# Side-chain recognition between a minibinder and a KTSC domain-containing protein

The target was a KTSC domain-containing protein from Mycobacteriales.

Target sequence: MKFDDTFFSKEDRYSLGIESTSGRYYASIPVSNGIVDYEEYYQISPEQYRIFLDDKTAAIEFVEACRRHEHDELLLQQPGSNRGTPV

Starting binder sequence: MDEELKKLLKEVGFSEKEIEDIIKNMEDEYKKILLGLIKYYKEEVPDMPIEELKKFLEKYIEPAKNGNVRLKSEDLLSEKKRKMREKLKELLQ

Predicted structure:
């Protein structure tokens, strides 16, 4: 997979982008497991991608739900037993 | 390098299934880092319990299988784990 960020919010700690191998859109958040950091990538629809670019409140609501593990079915990379916590 | 890595992972205590998964799913760049970490342990941190090494490596291996590893956060680590993390930081650059 190749993740190409097209938008980055430093304040709200998320990105939007396109996974270029499949053409799937994503929202991503940084996490840490105490040893390393990495991104968790959540698949979103093309319509969600457009909405999140224009509507910060909608994007924040979605990524906050991701931080609560409410969108785990959307993860493009499945978490292991040492899953990181949002940072 | 795969045969050397398999041997060392077995010595650390990874199962054959875990080792085959690592070899299959991890890109060579991250395999080289993993190999470097185990060799560094043997030479510079041999007083760390091997089970502690295995747990440290698992936290690298899981995201490394996805090609998705960074070192931005700072956590409080024991002296031995700090040495290993500093080596990891060096190898990632």
């Amino acid at each position: 997979m190749k993740f190409d960020d097209t938008f980055f919010s430093k304040e709200d700690r998320y990105s939007l982008g396109i996974e270029s191998t499949s053409g799937r859109y994503y929202a991503s958040i940084p996490v840490s497991n105490g040893i390393v950091d990495y991104e968790e990538y959540y698949q979103i629809s093309p319509e969600q991608y457009r909405i999140f670019l224009d509507d910060k409140t909608a994007a924040i609501e979605f990524v906050e739900a991701c931080r609560r593990h409410e969108h785990d079915e959307l993860l493009l990379q499945q978490p292991g037993s040492n899953r990181g916590t949002p940072v | 390098m795969d045969e050397e890595l398999k041997k060392l992972l077995k010595e650390v205590g990874f199962s054959e299934k875990e080792i085959e998964d690592i070899i299959k799913n991890m890109e060579d760049e991250y395999k080289k880092i993993l190999l470097g970490l185990i060799k560094y342990y043997k030479e510079e941190v041999p007083d760390m319990p091997i089970e502690e090494l295995k747990k440290f490596l698992e936290k690298y291996i899981e995201p490394a299988k996805n090609g998705n590893v960074r070192l931005k956060s700072e956590d409080l680590l024991s002296e031995k784990k700090r040495k290993m993390r500093e080596k990891l930081k060096e190898l990632l650059q």

All structures and outcomes here were computed by a structure prediction model, not measured, and real binding may differ.

## 1. E62I

In helix 4 of the starting binder, E62 lay against target G80 and N82 and hydrogen-bonded to S81 and N82. E62I was predicted to impair binding severely. The mutant could not be placed reliably on the target, and the starting design was kept. A branched hydrocarbon probably suited this polar loop poorly.

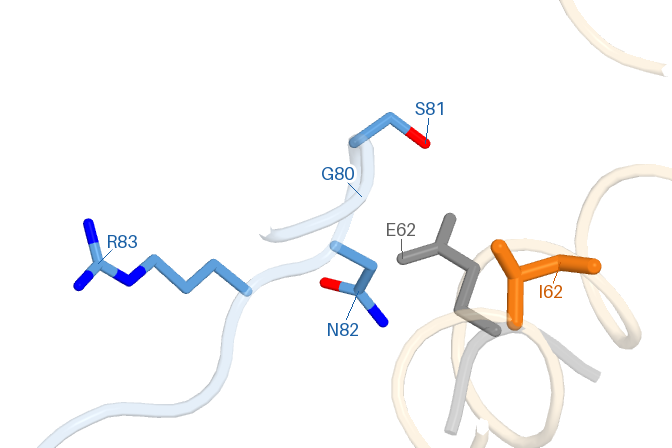
E62I near target G80, S81, N82 and R83, with the old side chain gray, the new one orange and target residues blue. Dashes in these pictures mark polar contacts in a single prediction; the text follows the consensus of the predictions, so the two can differ.

## 2. E62Q+K72G

This mutant neutralized the same glutamate and removed the side chain of binder K72, a loop residue whose backbone bonded to target D37. Predicted affinity rose sharply, making this the best design so far.

Q62 retained only the contact with target G80, while G72 formed a backbone-to-backbone hydrogen bond with target I35. Binder N68 lost its contacts with target Y38 and E39. Glycine's flexibility may have let the loop settle differently, although neither mutation was tested alone.

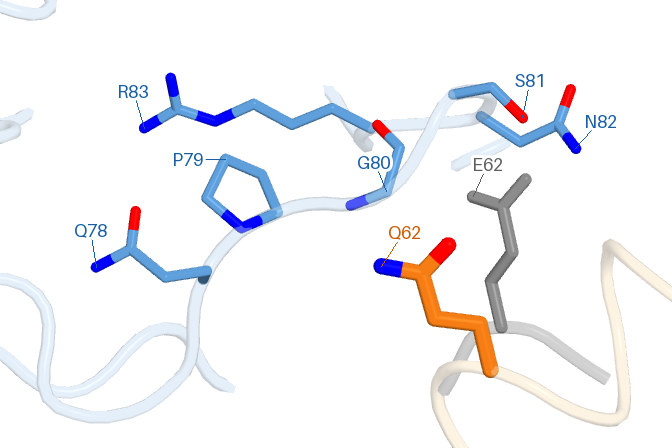
E62Q beside the target segment from Q78 to R83.

## 3. Q62E+K80L

Binder Q62, touching target G80, reverted to glutamate, and K80 in helix 5, which had no lasting target contact, became leucine. Predicted binding was stronger, so the best design so far now carried K72G+K80L.

E62 again hydrogen-bonded to target S81 and N82, and L80 rested against target I35. The binder shifted: its K83 bonded to the I35 backbone in place of G72, and its N68 bonded to target E39 and Q77. Both the polar bonds and the new hydrophobic contact could have contributed.

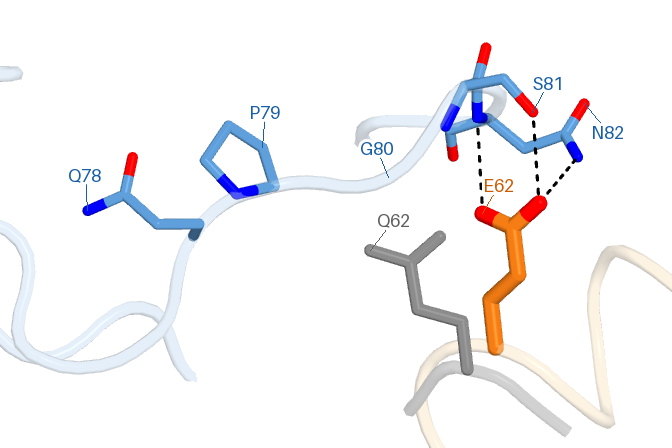
Q62E beside the target segment from Q78 to N82.

## 4. K59I+Y60F

In binder helix 4, K59 lay against target N33, I35 and N82, its backbone bonded to N33, while Y60 grazed target V36. With K59I+Y60F, computed binding went down steeply.

The new residues kept those contacts, but binder E62 lost hydrogen bonds to target S81 and N82. The lysine's charge or the tyrosine's hydroxyl may have mattered, though the contacts did not establish a cause.

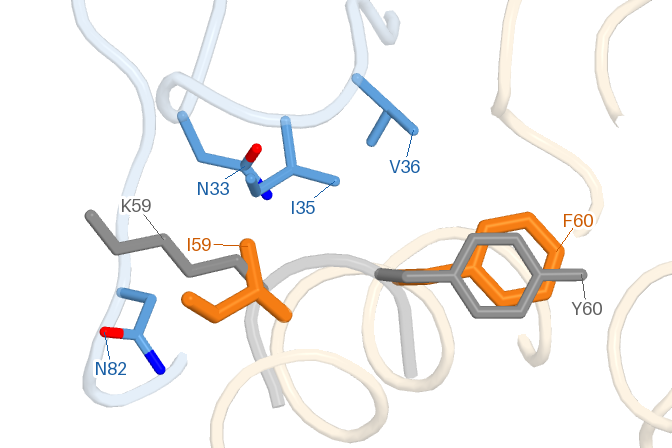
K59I+Y60F with target N33, I35, V36 and N82.

## 5. N66D+N68H

Binder N66 in helix 4 touched target Q77, and N68 in the following loop touched target Y38 and bonded to Q77 and the E39 backbone. Predicted affinity was lower for N66D+N68H.

D66 scarcely reached Q77. H68 contacted target Y38, Y41 and Q77, keeping the Q77 bond but not the one to E39. Either loss might have outweighed the ring's added packing and a new salt bridge from binder R70 to target D5.

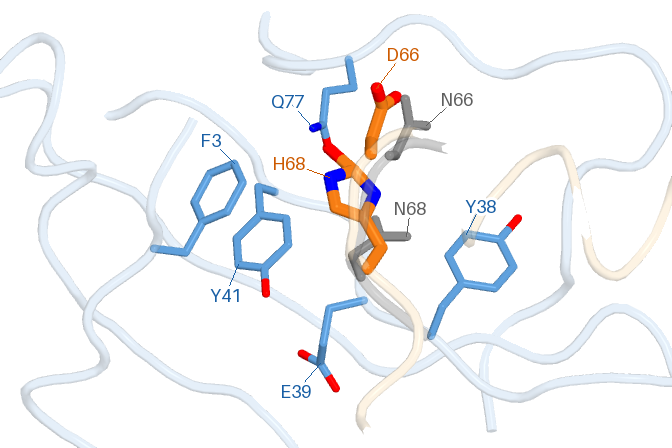
N66D+N68H with target F3, Y38, E39, Y41 and Q77.

## 6. E62V+N68W

Hydrophobic residues replaced binder E62, bonded to target S81 and N82, and binder N68, bonded to target E39 and Q77. Predicted binding was far weaker, and no dependable arrangement of the complex emerged. Valine probably shared the drawbacks of isoleucine at position 62, and tryptophan may have been too bulky at 68.

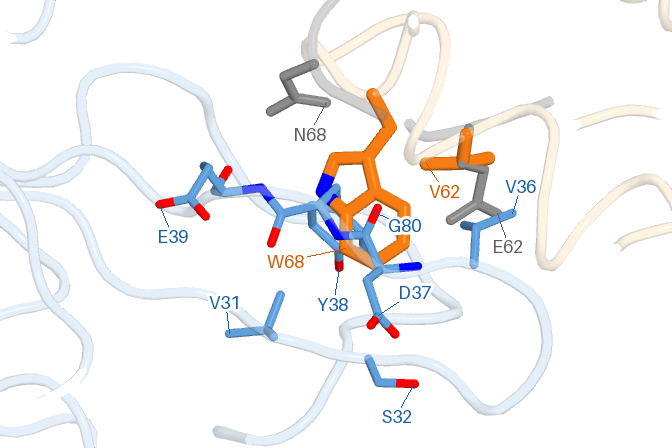
E62V+N68W laid onto the earlier design's pose, near target V36, D37, Y38, E39 and G80.

## 7. L80Y+K83Y

Binder L80 and K83 both leaned on target I35 from helix 5, with K83 also bonding to its backbone. When both became tyrosine, predicted affinity fell sharply. The binder's position was left uncertain. Two large rings may have crowded a site that accommodated aliphatic chains.

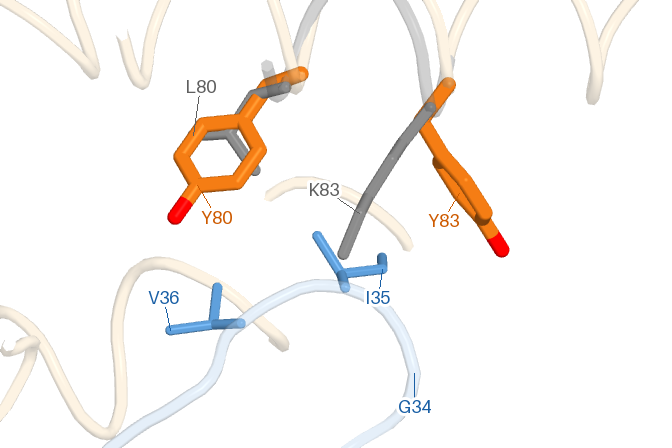
L80Y+K83Y with target G34, I35 and V36.

## 8. E62D

This mutation shortened binder E62, which touched target G80 and bonded to both backbone and side chains of S81 and N82. Computed binding went down markedly.

D62 retained only hydrogen bonding to N82. Because the charge was unchanged, reach was the likely issue: aspartate, one methylene shorter, apparently could not engage the loop's backbone.

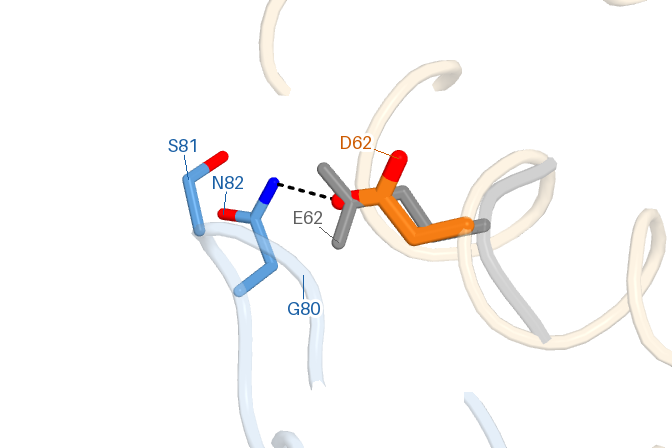
E62D with target G80, S81 and N82.

## 9. F56M+R70A

Binder F56 in helix 4 packed against target I35, and the loop residue R70 formed a salt bridge with target E39. F56M+R70A left predicted affinity about the same and was not carried forward.

M56 still covered I35, whereas A70 only brushed target D37. Binder E62 and N68 also lost some hydrogen bonds. Methionine seemed an adequate hydrophobic substitute and the salt bridge dispensable, unless opposing effects cancelled.

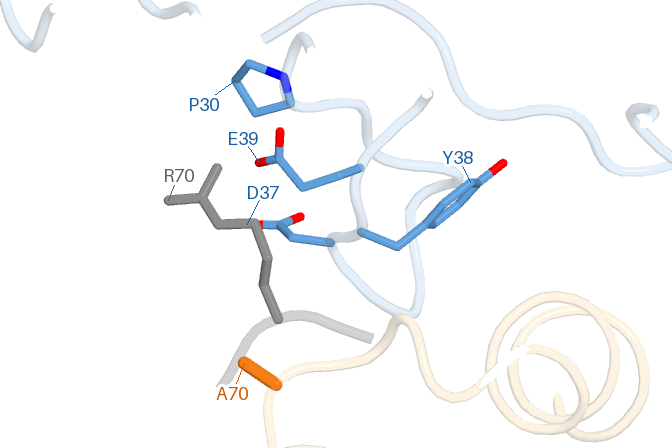
R70A with target P30, D37, Y38 and E39.

## 10. E62D+L80Y

Binder E62, at the target's G80–N82 loop, was shortened again, and L80, against target I35, became aromatic. The pair was predicted to impair binding greatly.

D62 bonded only to N82, and Y80 contacted target V36 instead of I35. Since E62D alone had caused a large loss, the tyrosine's own effect could not be judged.

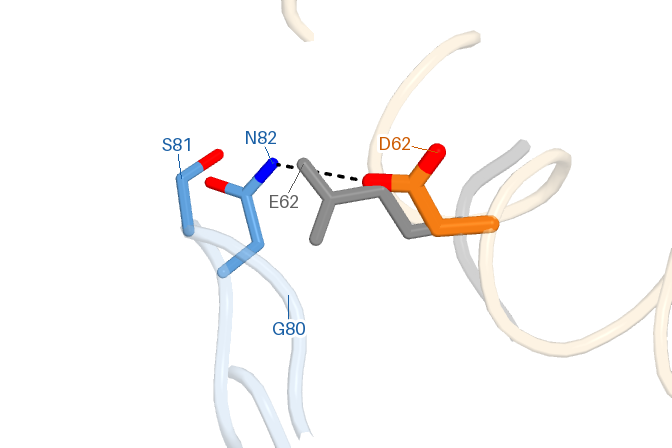
E62D in the double mutant, with target G80, S81 and N82.

## 11. N68Y

Tyrosine replaced binder N68, which touched target Y38 and bonded to Q77 and the E39 backbone. Predicted binding was weaker.

Y68 reached target F3 and Y41 and still bonded to Q77, but gave up Y38 and E39. Binder E62 also lost part of its hold on target S81 and N82. As with histidine, ring packing appeared a poor exchange for the bond to the E39 backbone.

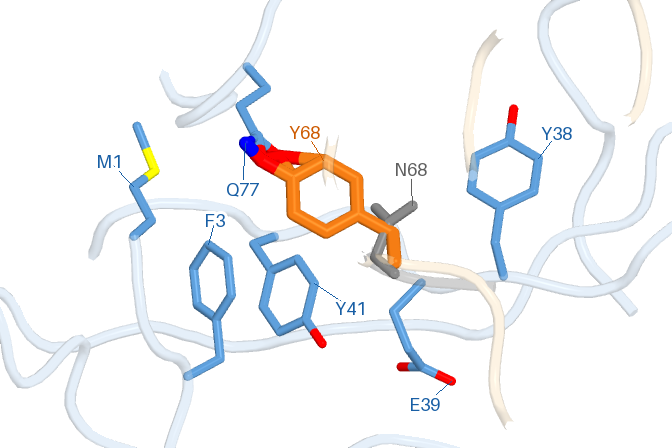
N68Y among target F3, Y38, E39, Y41 and Q77.

## 12. N68Q

The same binder asparagine, between target Y38, E39 and Q77, was lengthened by one methylene. Predicted affinity was higher, and K72G+K80L+N68Q became the best design so far.

Q68 lay against Y38 and Q77 and bonded to the E39 backbone through both its side chain and its own backbone, though the Q77 bond was gone. Binder R70 gained a salt bridge to target D5, while E62 lost its bond to the target N82 backbone. The longer amide probably let the binder loop pair better with the target strand.

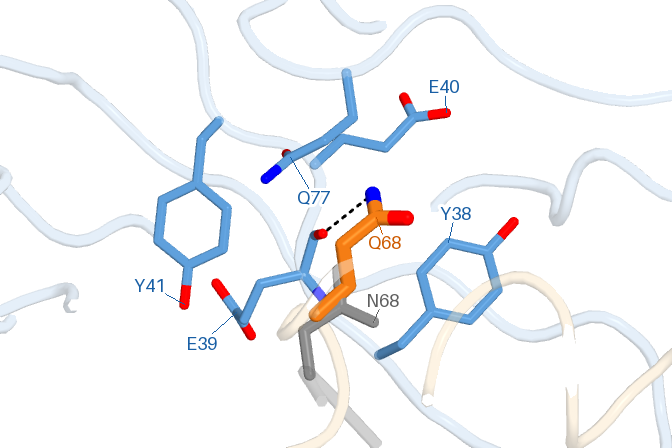
N68Q with target Y38, E39, E40, Y41 and Q77.

## 13. K59T+K83V

Short, branched residues replaced binder K59, which touched target N33, I35 and N82, and binder K83, which touched I35 and bonded to its backbone. Predicted affinity fell substantially.

Both still contacted I35, but T59 missed N82 and valine's side chain could not hydrogen-bond. Lost reach or positive charge may have been responsible, and the two mutations' shares were not separated.

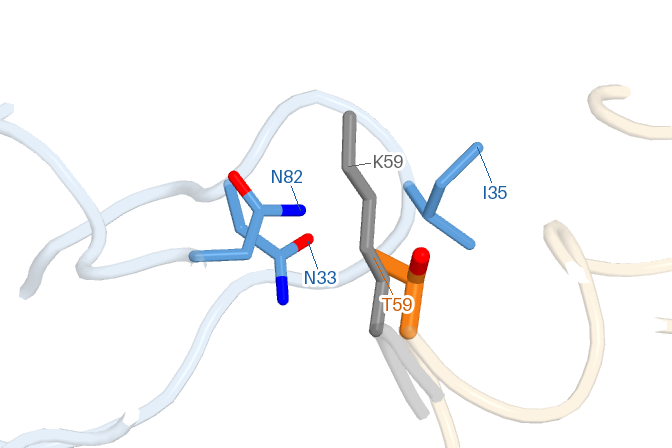
K59T with target N33, I35 and N82.

## 14. Y60E

Binder Y60, in only glancing contact with target V36, became glutamate. Predicted binding was much weaker, with no trustworthy placement of the binder.

So slight a contact did not explain the loss. The ring may have supported the binder's own fold, or a carboxylate may have been unfavorable near the target's hydrophobic I35 and V36.

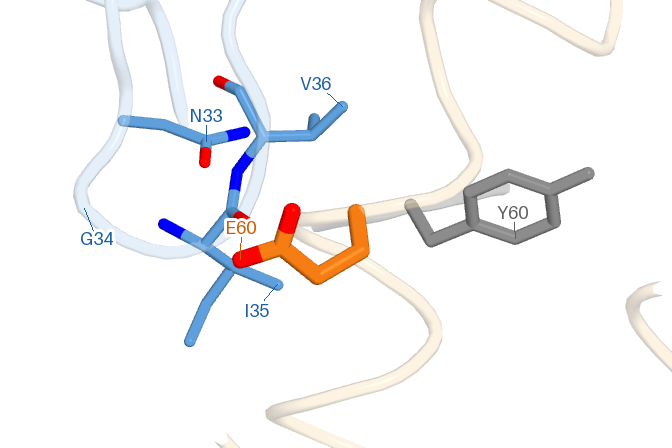
Y60E laid onto the earlier design's pose, near target N33, G34, I35 and V36.

## 15. M48F+P63G

Binder M48, in a loop, had no persistent target contact, whereas P63 in helix 4 sat against target Y38. Computed binding went down with M48F+P63G.

F48 likewise found no stable partner, and G63 merely skimmed target V36 and Y38. Binder Q68 lost its contacts with target Y38 and E39, although E62 and R70 gained others. Proline's ring may have helped position the neighboring loop, but an indirect effect of F48 remained possible.

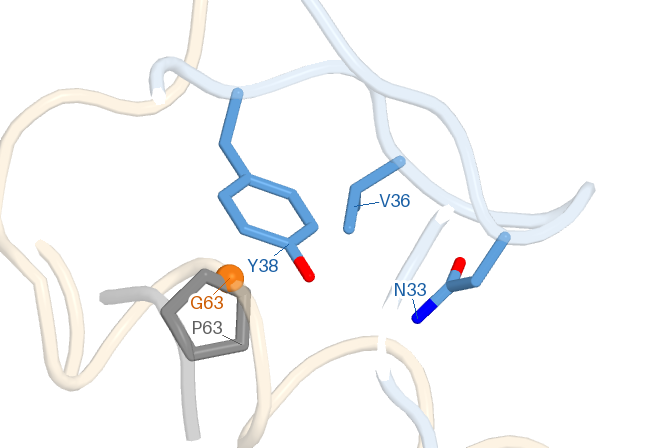
P63G with target N33, V36 and Y38.

## 16. N66H+Q68N

Binder N66, whose backbone bonded to target Q77, became histidine, and Q68, paired with target E39, reverted to asparagine. Predicted affinity was far lower.

H66 hardly met Q77. N68 bonded to Q77 and E39 but lacked the backbone-to-backbone pairing. The drop exceeded the earlier gain from N68Q, suggesting that histidine added a cost of its own.

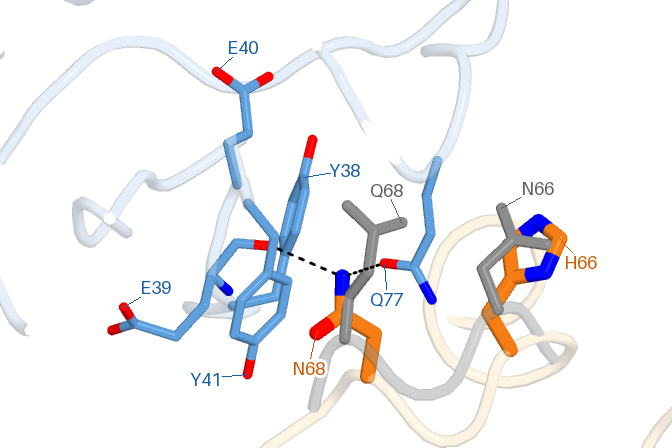
N66H+Q68N with target Y38, E39, E40, Y41 and Q77.

## 17. N66R+K83I

This mutant altered binder N66, bonded to target Q77, and K83, bonded to the target I35 backbone. Computed binding was essentially unchanged, and the best design so far was retained.

R66 preserved the Q77 bond, packed against that residue and bonded to the target Q78 backbone. I83 touched I35 without a hydrogen bond. Either both mutations were tolerated or a gain at one site offset a loss at the other.

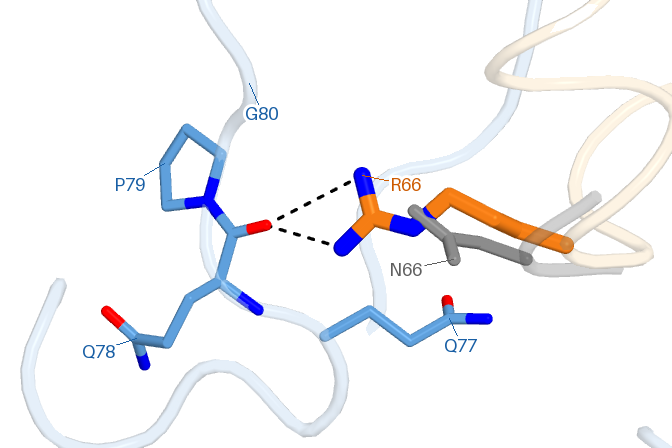
N66R with target Q77, Q78, P79 and G80.

## 18. Q68R+K83E

Binder Q68, in contact with target Y38, E39 and Q77, gained a positive charge, while K83, at target I35, had its charge reversed. These mutations were predicted to impair binding severely.

The binder shifted, leaving R68 against Q77 alone and E83 just brushing target G34. Arginine probably fitted the strand poorly, and a carboxylate could not replace lysine as a donor to a backbone carbonyl. Either could have driven the loss.

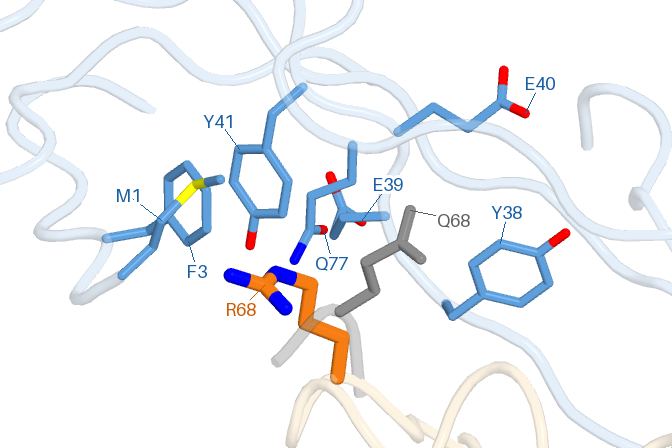
Q68R among target F3, Y38, E39, Y41 and Q77.

## What the predictions favored

The best design overall was N68Q+K72G+K80L, with a confidently modelled interface and far stronger predicted binding than the start.

Final binder sequence: MDEELKKLLKEVGFSEKEIEDIIKNMEDEYKKILLGLIKYYKEEVPDMPIEELKKFLEKYIEPAKNGQVRLGSEDLLSELKRKMREKLKELLQ

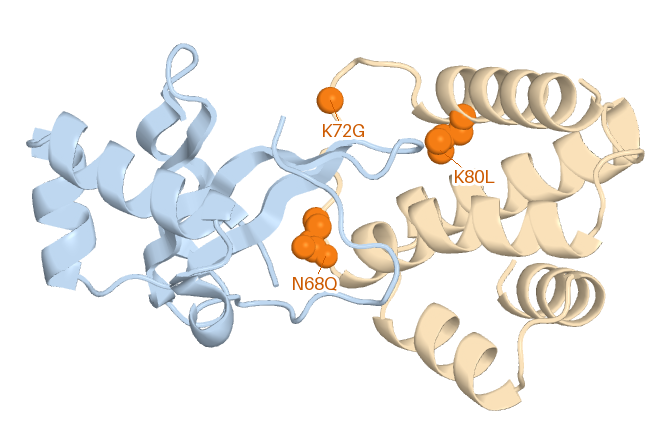
The final complex, with the target pale blue, the binder pale orange and side chains that differ from the start as orange spheres.

The predictions favored a binder that surrounded the target's hydrophobic I35 and V36, here with F56, K59, L80 and K83 on the former and V69 on the latter. Leucine at binder position 80 and glycine at 72 each came in a favorable pair of mutations. Along the target strand, the preference was for an amide at binder position 68, glutamine above asparagine, bonding to the E39 backbone while binder P63 met Y38. The target's G80–N82 loop was best served by a long polar residue at 62, glutamate or possibly glutamine, although its hydrogen bonds varied among models.

The predictions argued against aspartate or branched hydrophobic residues at binder position 62, rings at 68 and glutamate at 60. Paired mutations also cast doubt on replacing binder K59 or P63, on aspartate or histidine at 66, on arginine at 68, on tyrosine at 80 or 83, and on glutamate at 83.